Scientist: A phenylalanine sits on a target helix among lysines, offering a greasy patch with positive charge on either side. The target is the RNA polymerase sigma factor RpoS from Clostridiaceae.

Target sequence: MMVNTINKVVFIIEELIKRAKGGDSTAVNEIIEKFKCFIIKQAAKYRIPSYDFDDLVQHGYLSVIKAVNLYKTGRGSFTTYCTNAVINNFKALLKGEIKHLREVQDDTIIDLMPYEFTLEDEVIAYDESQKVNRALDKLESIEKDIIRLVYIEGKKLKEAAADCDINYRKAIEIKKEALNKLRKYLK

Starting binder, a 68-residue minibinder: SKLAELVERLADALEKGDEKDIKEVMEELRKVVKESSLSESTKKNFEEYFEDGLVELIIMSLAELLNQ

Predicted complex (target, then binder):
Amino acid sequence: MMVNTINKVVFIIEELIKRAKGGDSTAVNEIIEKFKCFIIKQAAKYRIPSYDFDDLVQHGYLSVIKAVNLYKTGRGSFTTYCTNAVINNFKALLKGEIKHLREVQDDTIIDLMPYEFTLEDEVIAYDESQKVNRALDKLESIEKDIIRLVYIEGKKLKEAAADCDINYRKAIEIKKEALNKLRKYLK
Amino acid sequence: SKLAELVERLADALEKGDEKDIKEVMEELRKVVKESSLSESTKKNFEEYFEDGLVELIIMSLAELLNQ
């Protein structure tokens, strides 16, 4: 028997998409997990005053969920469709922020666009991507669980705290520390 | 094909957690994609994935292309 890894990968992707479109939250979470590093990397690239890192990561997860629901099989690569959806959503957030800043001062808006970053920024971004998996592995188990429940499953922090059998104040501290660790390793 | 062989090797290296083999296959795969007949927009997408070290997305995207 010849089992082709390529066929297995495609089959898994197609099955996950079918299950996610049908409302299977486990499948949605599995898809988000595959794009998590990409989302964190993209969120770290943007410096948008109205949106902290937490907001951008959550927008990235929402972009993946929207992409799953809108994707039509046979339209090419789901992976490309999904990554483009994330990027275009972040560009739209930045464009909206630029429009807001133009209401204040016209000549400063261009400095906020991320594609104006230097070659040094590109090298830093590549290095940060290699660190994403290591940074996530450095999180404590409870920190990882809180991040998953809040960002992937979309639960309020109070609900996530209850699911992890910890009080709400502790969950606030855990979430804050987890995000600080990620920002430190991604900057 | 060469792409198919490298994708299978990359997926195996990822499953085993063999960071040295992942790095080696990623470097070779990056060259093969760059020299391929894929469209310029596709090559730009892959170059971003390579720059960011997005091993699983590279496997997924190439598997989807090779399956067509």

How do they meet?

Colleague: Every structure and binding effect here is a computed prediction, not a measurement. That phenylalanine is target F38, touched by binder L54 and L57. The binder's fourth helix runs across target I6, V9, V10, I13, F35 and T79, while its acidic residues pair with target K34 and K45.

Scientist: Take T42->D with N67->V. Binder T42, in the third helix, has no steady contact, and N67, in the fourth, rests on target V10. What do they do to the interaction?

Colleague: They are predicted to tighten it, so this variant becomes the working design. D42 finds no steady partner, and V67 still rests on target V10. Valine plausibly suits that nonpolar neighbor better than an amide, though the edits aren't separated.

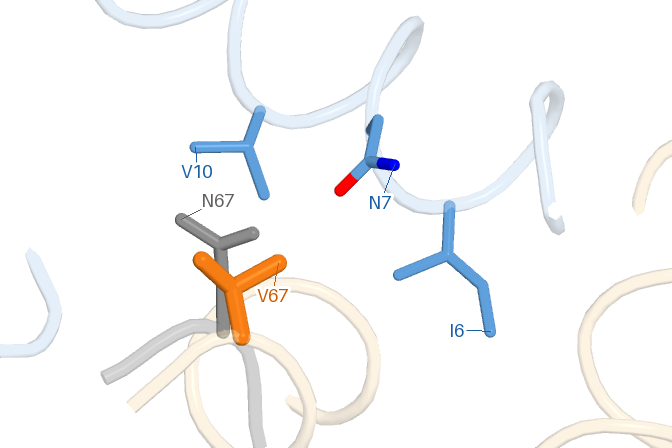
N67->V beside target I6, N7 and V10, with the old side chain gray, the new one orange and target residues blue. Dashes in these pictures mark polar contacts in a single prediction; the text goes by what most predictions agree on, which may be fewer bonds.

Scientist: Binder E8, in the first helix, lies against target V3 and I6. In the model, does E8->V tighten or loosen the complex?

Colleague: Neither; predicted binding is about the same, so E8 stays. V8 touches target M2, T5 and I6, but binder A63 loses target I6. The gains and losses may cancel.

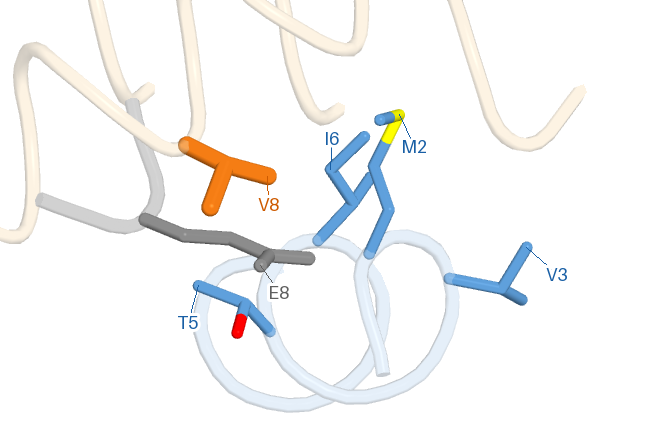
E8->V with target M2, V3, T5 and I6.

Scientist: Binder K44 and E51, in the third helix, have no steady target contacts. Does binding survive K44->N with E51->R intact?

Colleague: Yes, intact in the prediction, and the working design stands. Neither new residue engages the target, which probably explains why the charge changes matter so little.

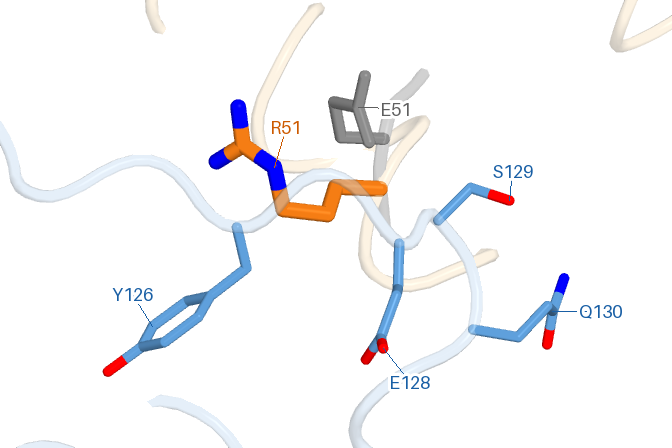
E51->R with target Y126, E128, S129 and Q130.

Scientist: Binder V7 and L66 both touch target I6. Say what V7->W with L66->F does to the interaction.

Colleague: It loosens the modelled interaction greatly, and both are dropped. W7 reaches target M2, T5 and I6, but F66 has no steady contact. Binder S61 loses target T79, A63 loses I6, and D52 loses a backbone hydrogen bond with K41. The bulky rings may shift how the helices sit.

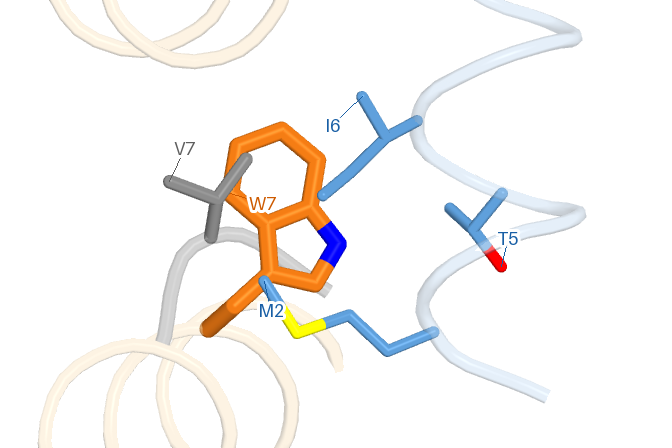
V7->W with target M2, T5 and I6.

Scientist: Consider V7->P, E47->R and E48->D. Binder V7 touches target I6, E47 has no steady partner, and E48 hydrogen-bonds to target Q42 and forms a salt bridge with K45. Tighter or looser?

Colleague: Far looser in the model, so none is kept. There is no reliable placement to read contacts from. Proline may disrupt the first helix, and aspartate has less reach than glutamate, but the blame can't be assigned.

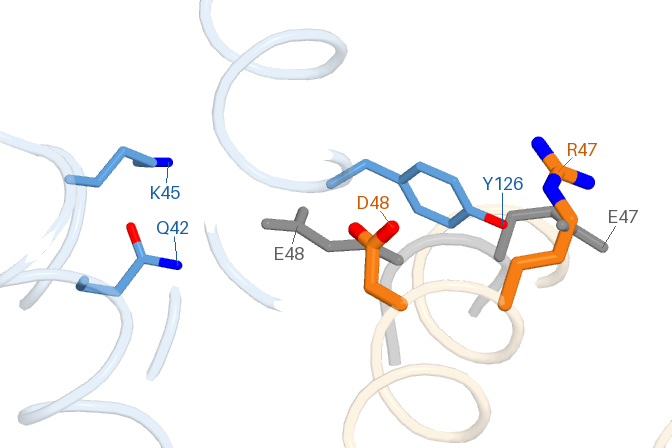
E48->D and E47->R with target Q42, K45 and Y126.

Scientist: Binder S61, in the fourth helix, sits against target T79. Does binding survive S61->N?

Colleague: Yes, and it is predicted to improve, so N61 joins the working design. It keeps the contact with target T79 and adds hydrogen bonds to S77 and T80. The longer amide can both donate and accept, and likely reaches partners that serine cannot.

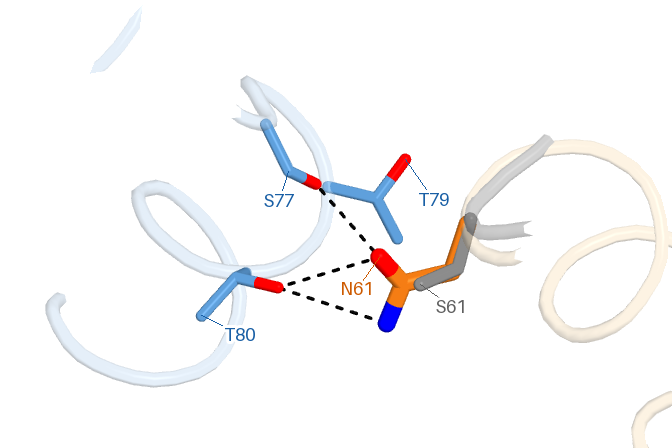
S61->N with target S77, T79 and T80.

Scientist: What about A4->L, D52->A and E64->D? Binder A4 grazes target I6. D52 lies against target K41, with a backbone hydrogen bond, and pairs with K45. E64 touches target I13 and hydrogen-bonds to S77, T79 and the backbone of F78 and T79.

Colleague: The predicted interaction loosens sharply, with no dependable pose, and the edits are discarded. Alanine cannot form the salt bridge, and aspartate may fall short of E64's partners. Either could contribute, as could the leucine.

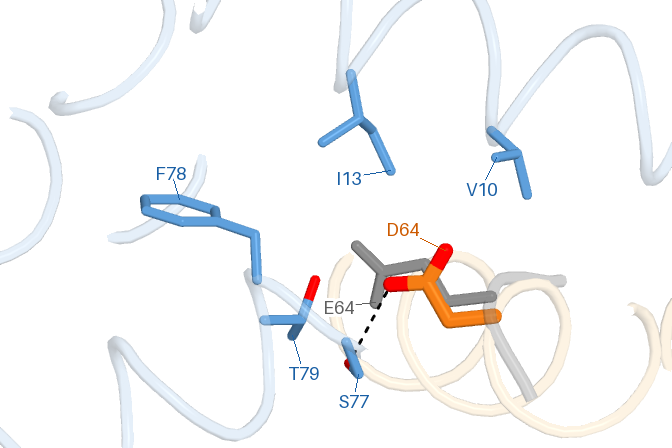
E64->D with target V10, I13, S77, F78 and T79.

Scientist: With N61 in place, binder E8 rests on target T5. Does E8->V tighten or loosen this complex?

Colleague: Neither; the computed binding hardly moves, and E8 remains. Valine again touches target M2, T5 and I6, while binder A63 again loses I6. This edge seems to tolerate either side chain.

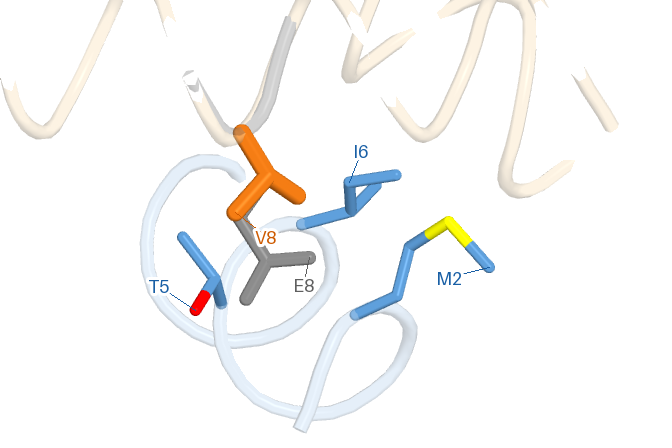
E8->V with target M2, T5 and I6, the old binder laid onto the new pose.

Scientist: Binder E48 engages target Q42 and K45, D52 engages K41 and K45, and L57 lies on F35 and F38. Does binding survive E48->F, D52->A and L57->N?

Colleague: No, it is predicted to weaken drastically, so the working design stands. The model finds no convincing arrangement. Both acidic partners of target K45 disappear and a polar amide replaces the leucine on the aromatic patch, perhaps too much to lose together.

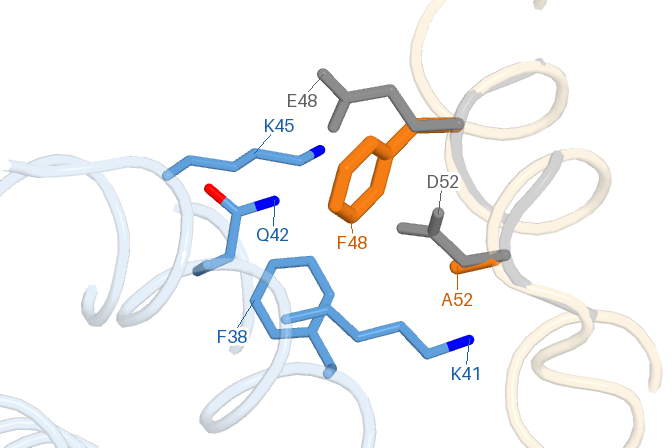
E48->F and D52->A with target F38, K41, Q42 and K45, the variant laid onto the earlier design's pose.

Scientist: Say what E48->Y, M60->E and A63->L do. Besides E48's links to target Q42 and K45, binder M60 lies against target I13, K34 and F35, and A63 against I6 and V9.

Colleague: They loosen the modelled interaction severely and are left behind. The pose is too uncertain to interpret. Glutamate might bury a charge among nonpolar groups, and leucine might crowd alanine's space, but no edit is isolated.

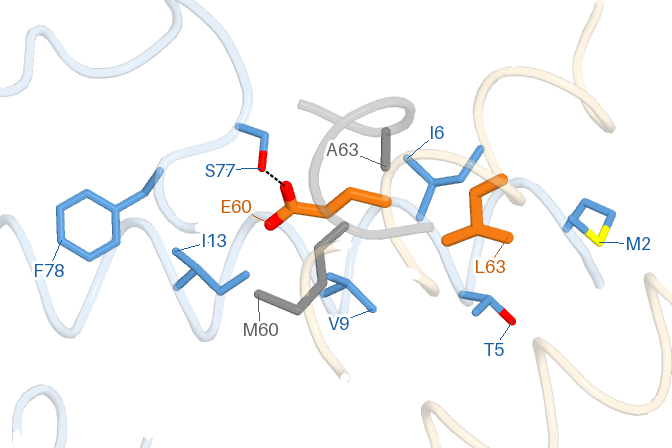
M60->E and A63->L with target M2, T5, I6, V9, I13, S77 and F78.

Scientist: Binder M60 has those same neighbors, and L66 touches target I6. Does M60->F with L66->R tighten or loosen the complex?

Colleague: The prediction is much looser, with no trustworthy pose, and neither is retained. A rigid ring may fit poorly where flexible methionine does, or arginine may be unwelcome beside target I6.

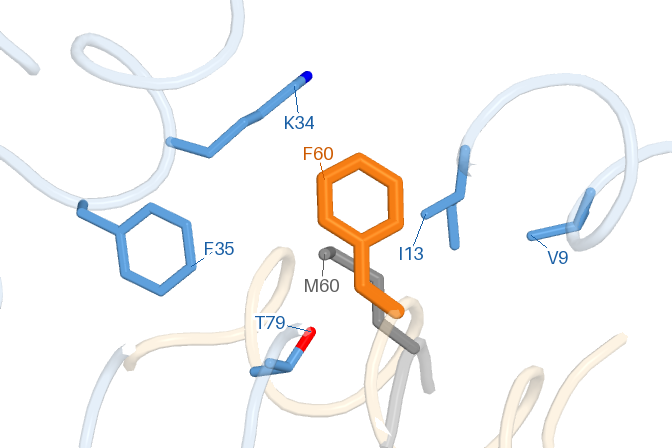
M60->F with target V9, I13, K34, F35 and T79.

Scientist: In the binder's third helix, S41 has no steady contact, N45 brushes target T80 and N84, and E48 engages target Q42 and K45. Does binding survive S41->D, N45->A and E48->I?

Colleague: Yes, and it improves in the prediction; all three enter the working design. I48 gives up the polar links and settles on target F38. Binder D41 grazes target T80 and N84, and A45 grazes T80 and T83. Binder D42 now hydrogen-bonds to target T80, and E8 to T5 and the I6 backbone, while Y49, I59 and L66 lose some packing. Covering F38 with isoleucine may help, but the credit belongs to the set.

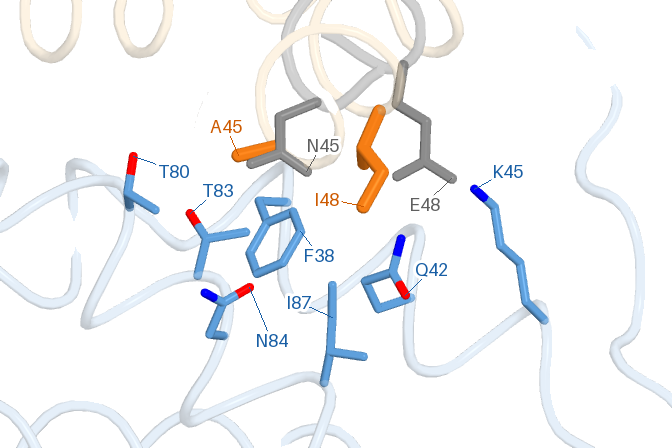
E48->I and N45->A with target F38, Q42, K45, T80, T83, N84 and I87.

Scientist: Binder A4 only skims target I6. What does A4->E do to the interaction?

Colleague: It loosens it, by the prediction, so alanine stays. E4 makes fuller contact with target I6, but likely brings a charge against a nonpolar side chain that cannot compensate it.

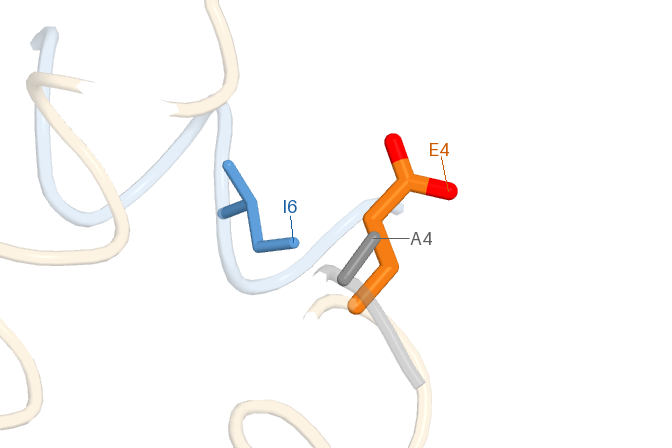
A4->E with target I6.

Scientist: Binder L54, in a loop, lies on target C37, F38 and K41, and E56 pairs with target K34. Does L54->F with E56->A tighten or loosen the complex?

Colleague: It loosens the modelled complex, and both are set aside. F54 keeps the same neighbors, but A56 loses the salt bridge. Binder D52 also trades its pairing with target K45 for K41 and loses its backbone hydrogen bond. The disturbed charge pairs are a plausible cause.

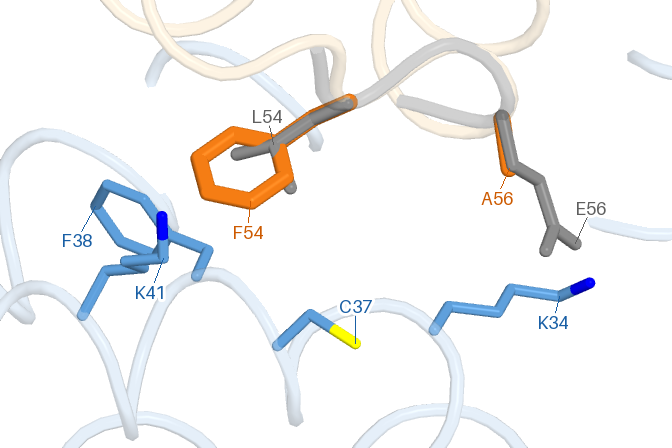
L54->F and E56->A with target K34, C37, F38 and K41.

Scientist: Binder D52 has its backbone hydrogen bond and packing with target K41, and its salt bridge with K45. Does binding survive D52->Y intact?

Colleague: No, predicted binding weakens, and D52 stays. Tyrosine still touches target K41 and hydrogen-bonds to Q42, but the salt bridge and backbone bond go, and binder L57 loses target F38. A neutral ring apparently cannot replace the acid beside these lysines.

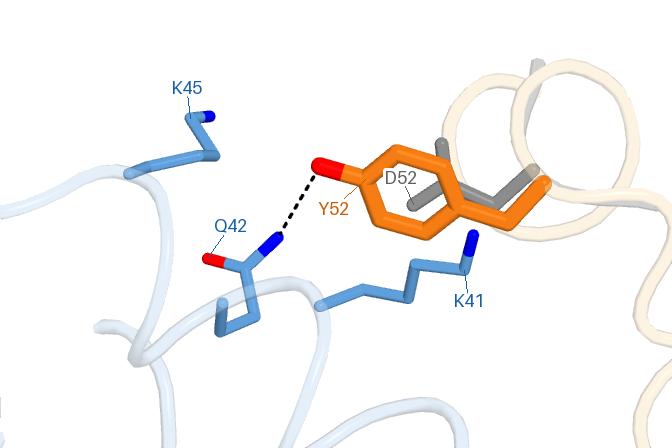
D52->Y with target K41, Q42 and K45.

Scientist: Binder D42 hydrogen-bonds to target T80, D52 engages target K41 and K45, and A63 sits on I6 and V9. Say what D42->T, D52->S and A63->L do.

Colleague: They are predicted to loosen the interaction greatly, leaving no credible pose, and are not kept. That fits the other variants that remove D52 or enlarge A63, though the shares can't be separated.

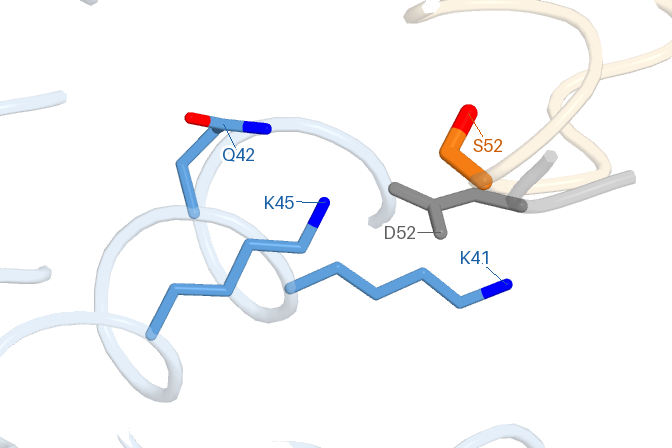
D52->S with target K41, Q42 and K45, the variant laid onto the earlier design's pose.

Scientist: Which design comes out best overall?

Colleague: The one carrying S41->D, T42->D, N45->A, E48->I, S61->N and N67->V. Its predicted binding is far better than the start's, and its interface is modelled with confidence.

Final binder: SKLAELVERLADALEKGDEKDIKEVMEELRKVVKESSLSEDDKKAFEIYFEDGLVELIIMNLAELLVQ

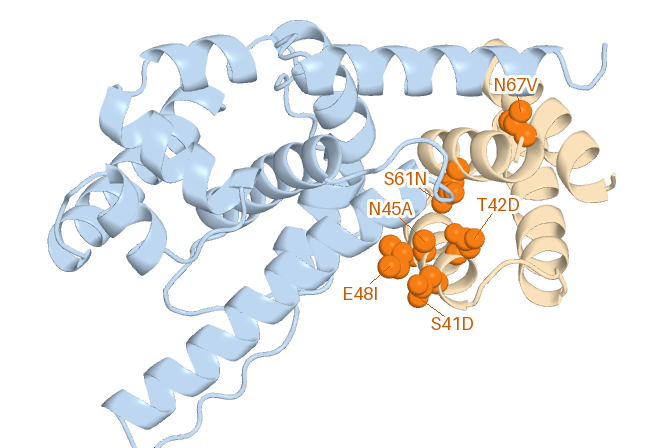
The whole final complex, with the target pale blue, the binder pale orange and side chains that differ from the start as orange spheres.

Scientist: So what does this target want from a binder?

Colleague: The predictions favor nonpolar, nonaromatic side chains on its greasy surface: binder I48, L54 and L57 around target F38, flexible M60 by I13 and F35, small A63 by I6 and V9, and V67 on V10. They favor acids at binder 52 and 56, facing target K45 and K34. The target stretch from S77 to T83 suits hydrogen-bonding partners, namely binder D42, Y49, N61 and E64. Binder positions 8, 44 and 51 look tolerant.

Single edits give the clearest evidence: asparagine at 61, aspartate at 52, and no glutamate at 4. Combined edits suggest, less firmly, avoiding extra bulk at 7, 63 and 66, proline in the first helix, a shorter side chain at 64, and polar or ring-bearing replacements for L57 and M60.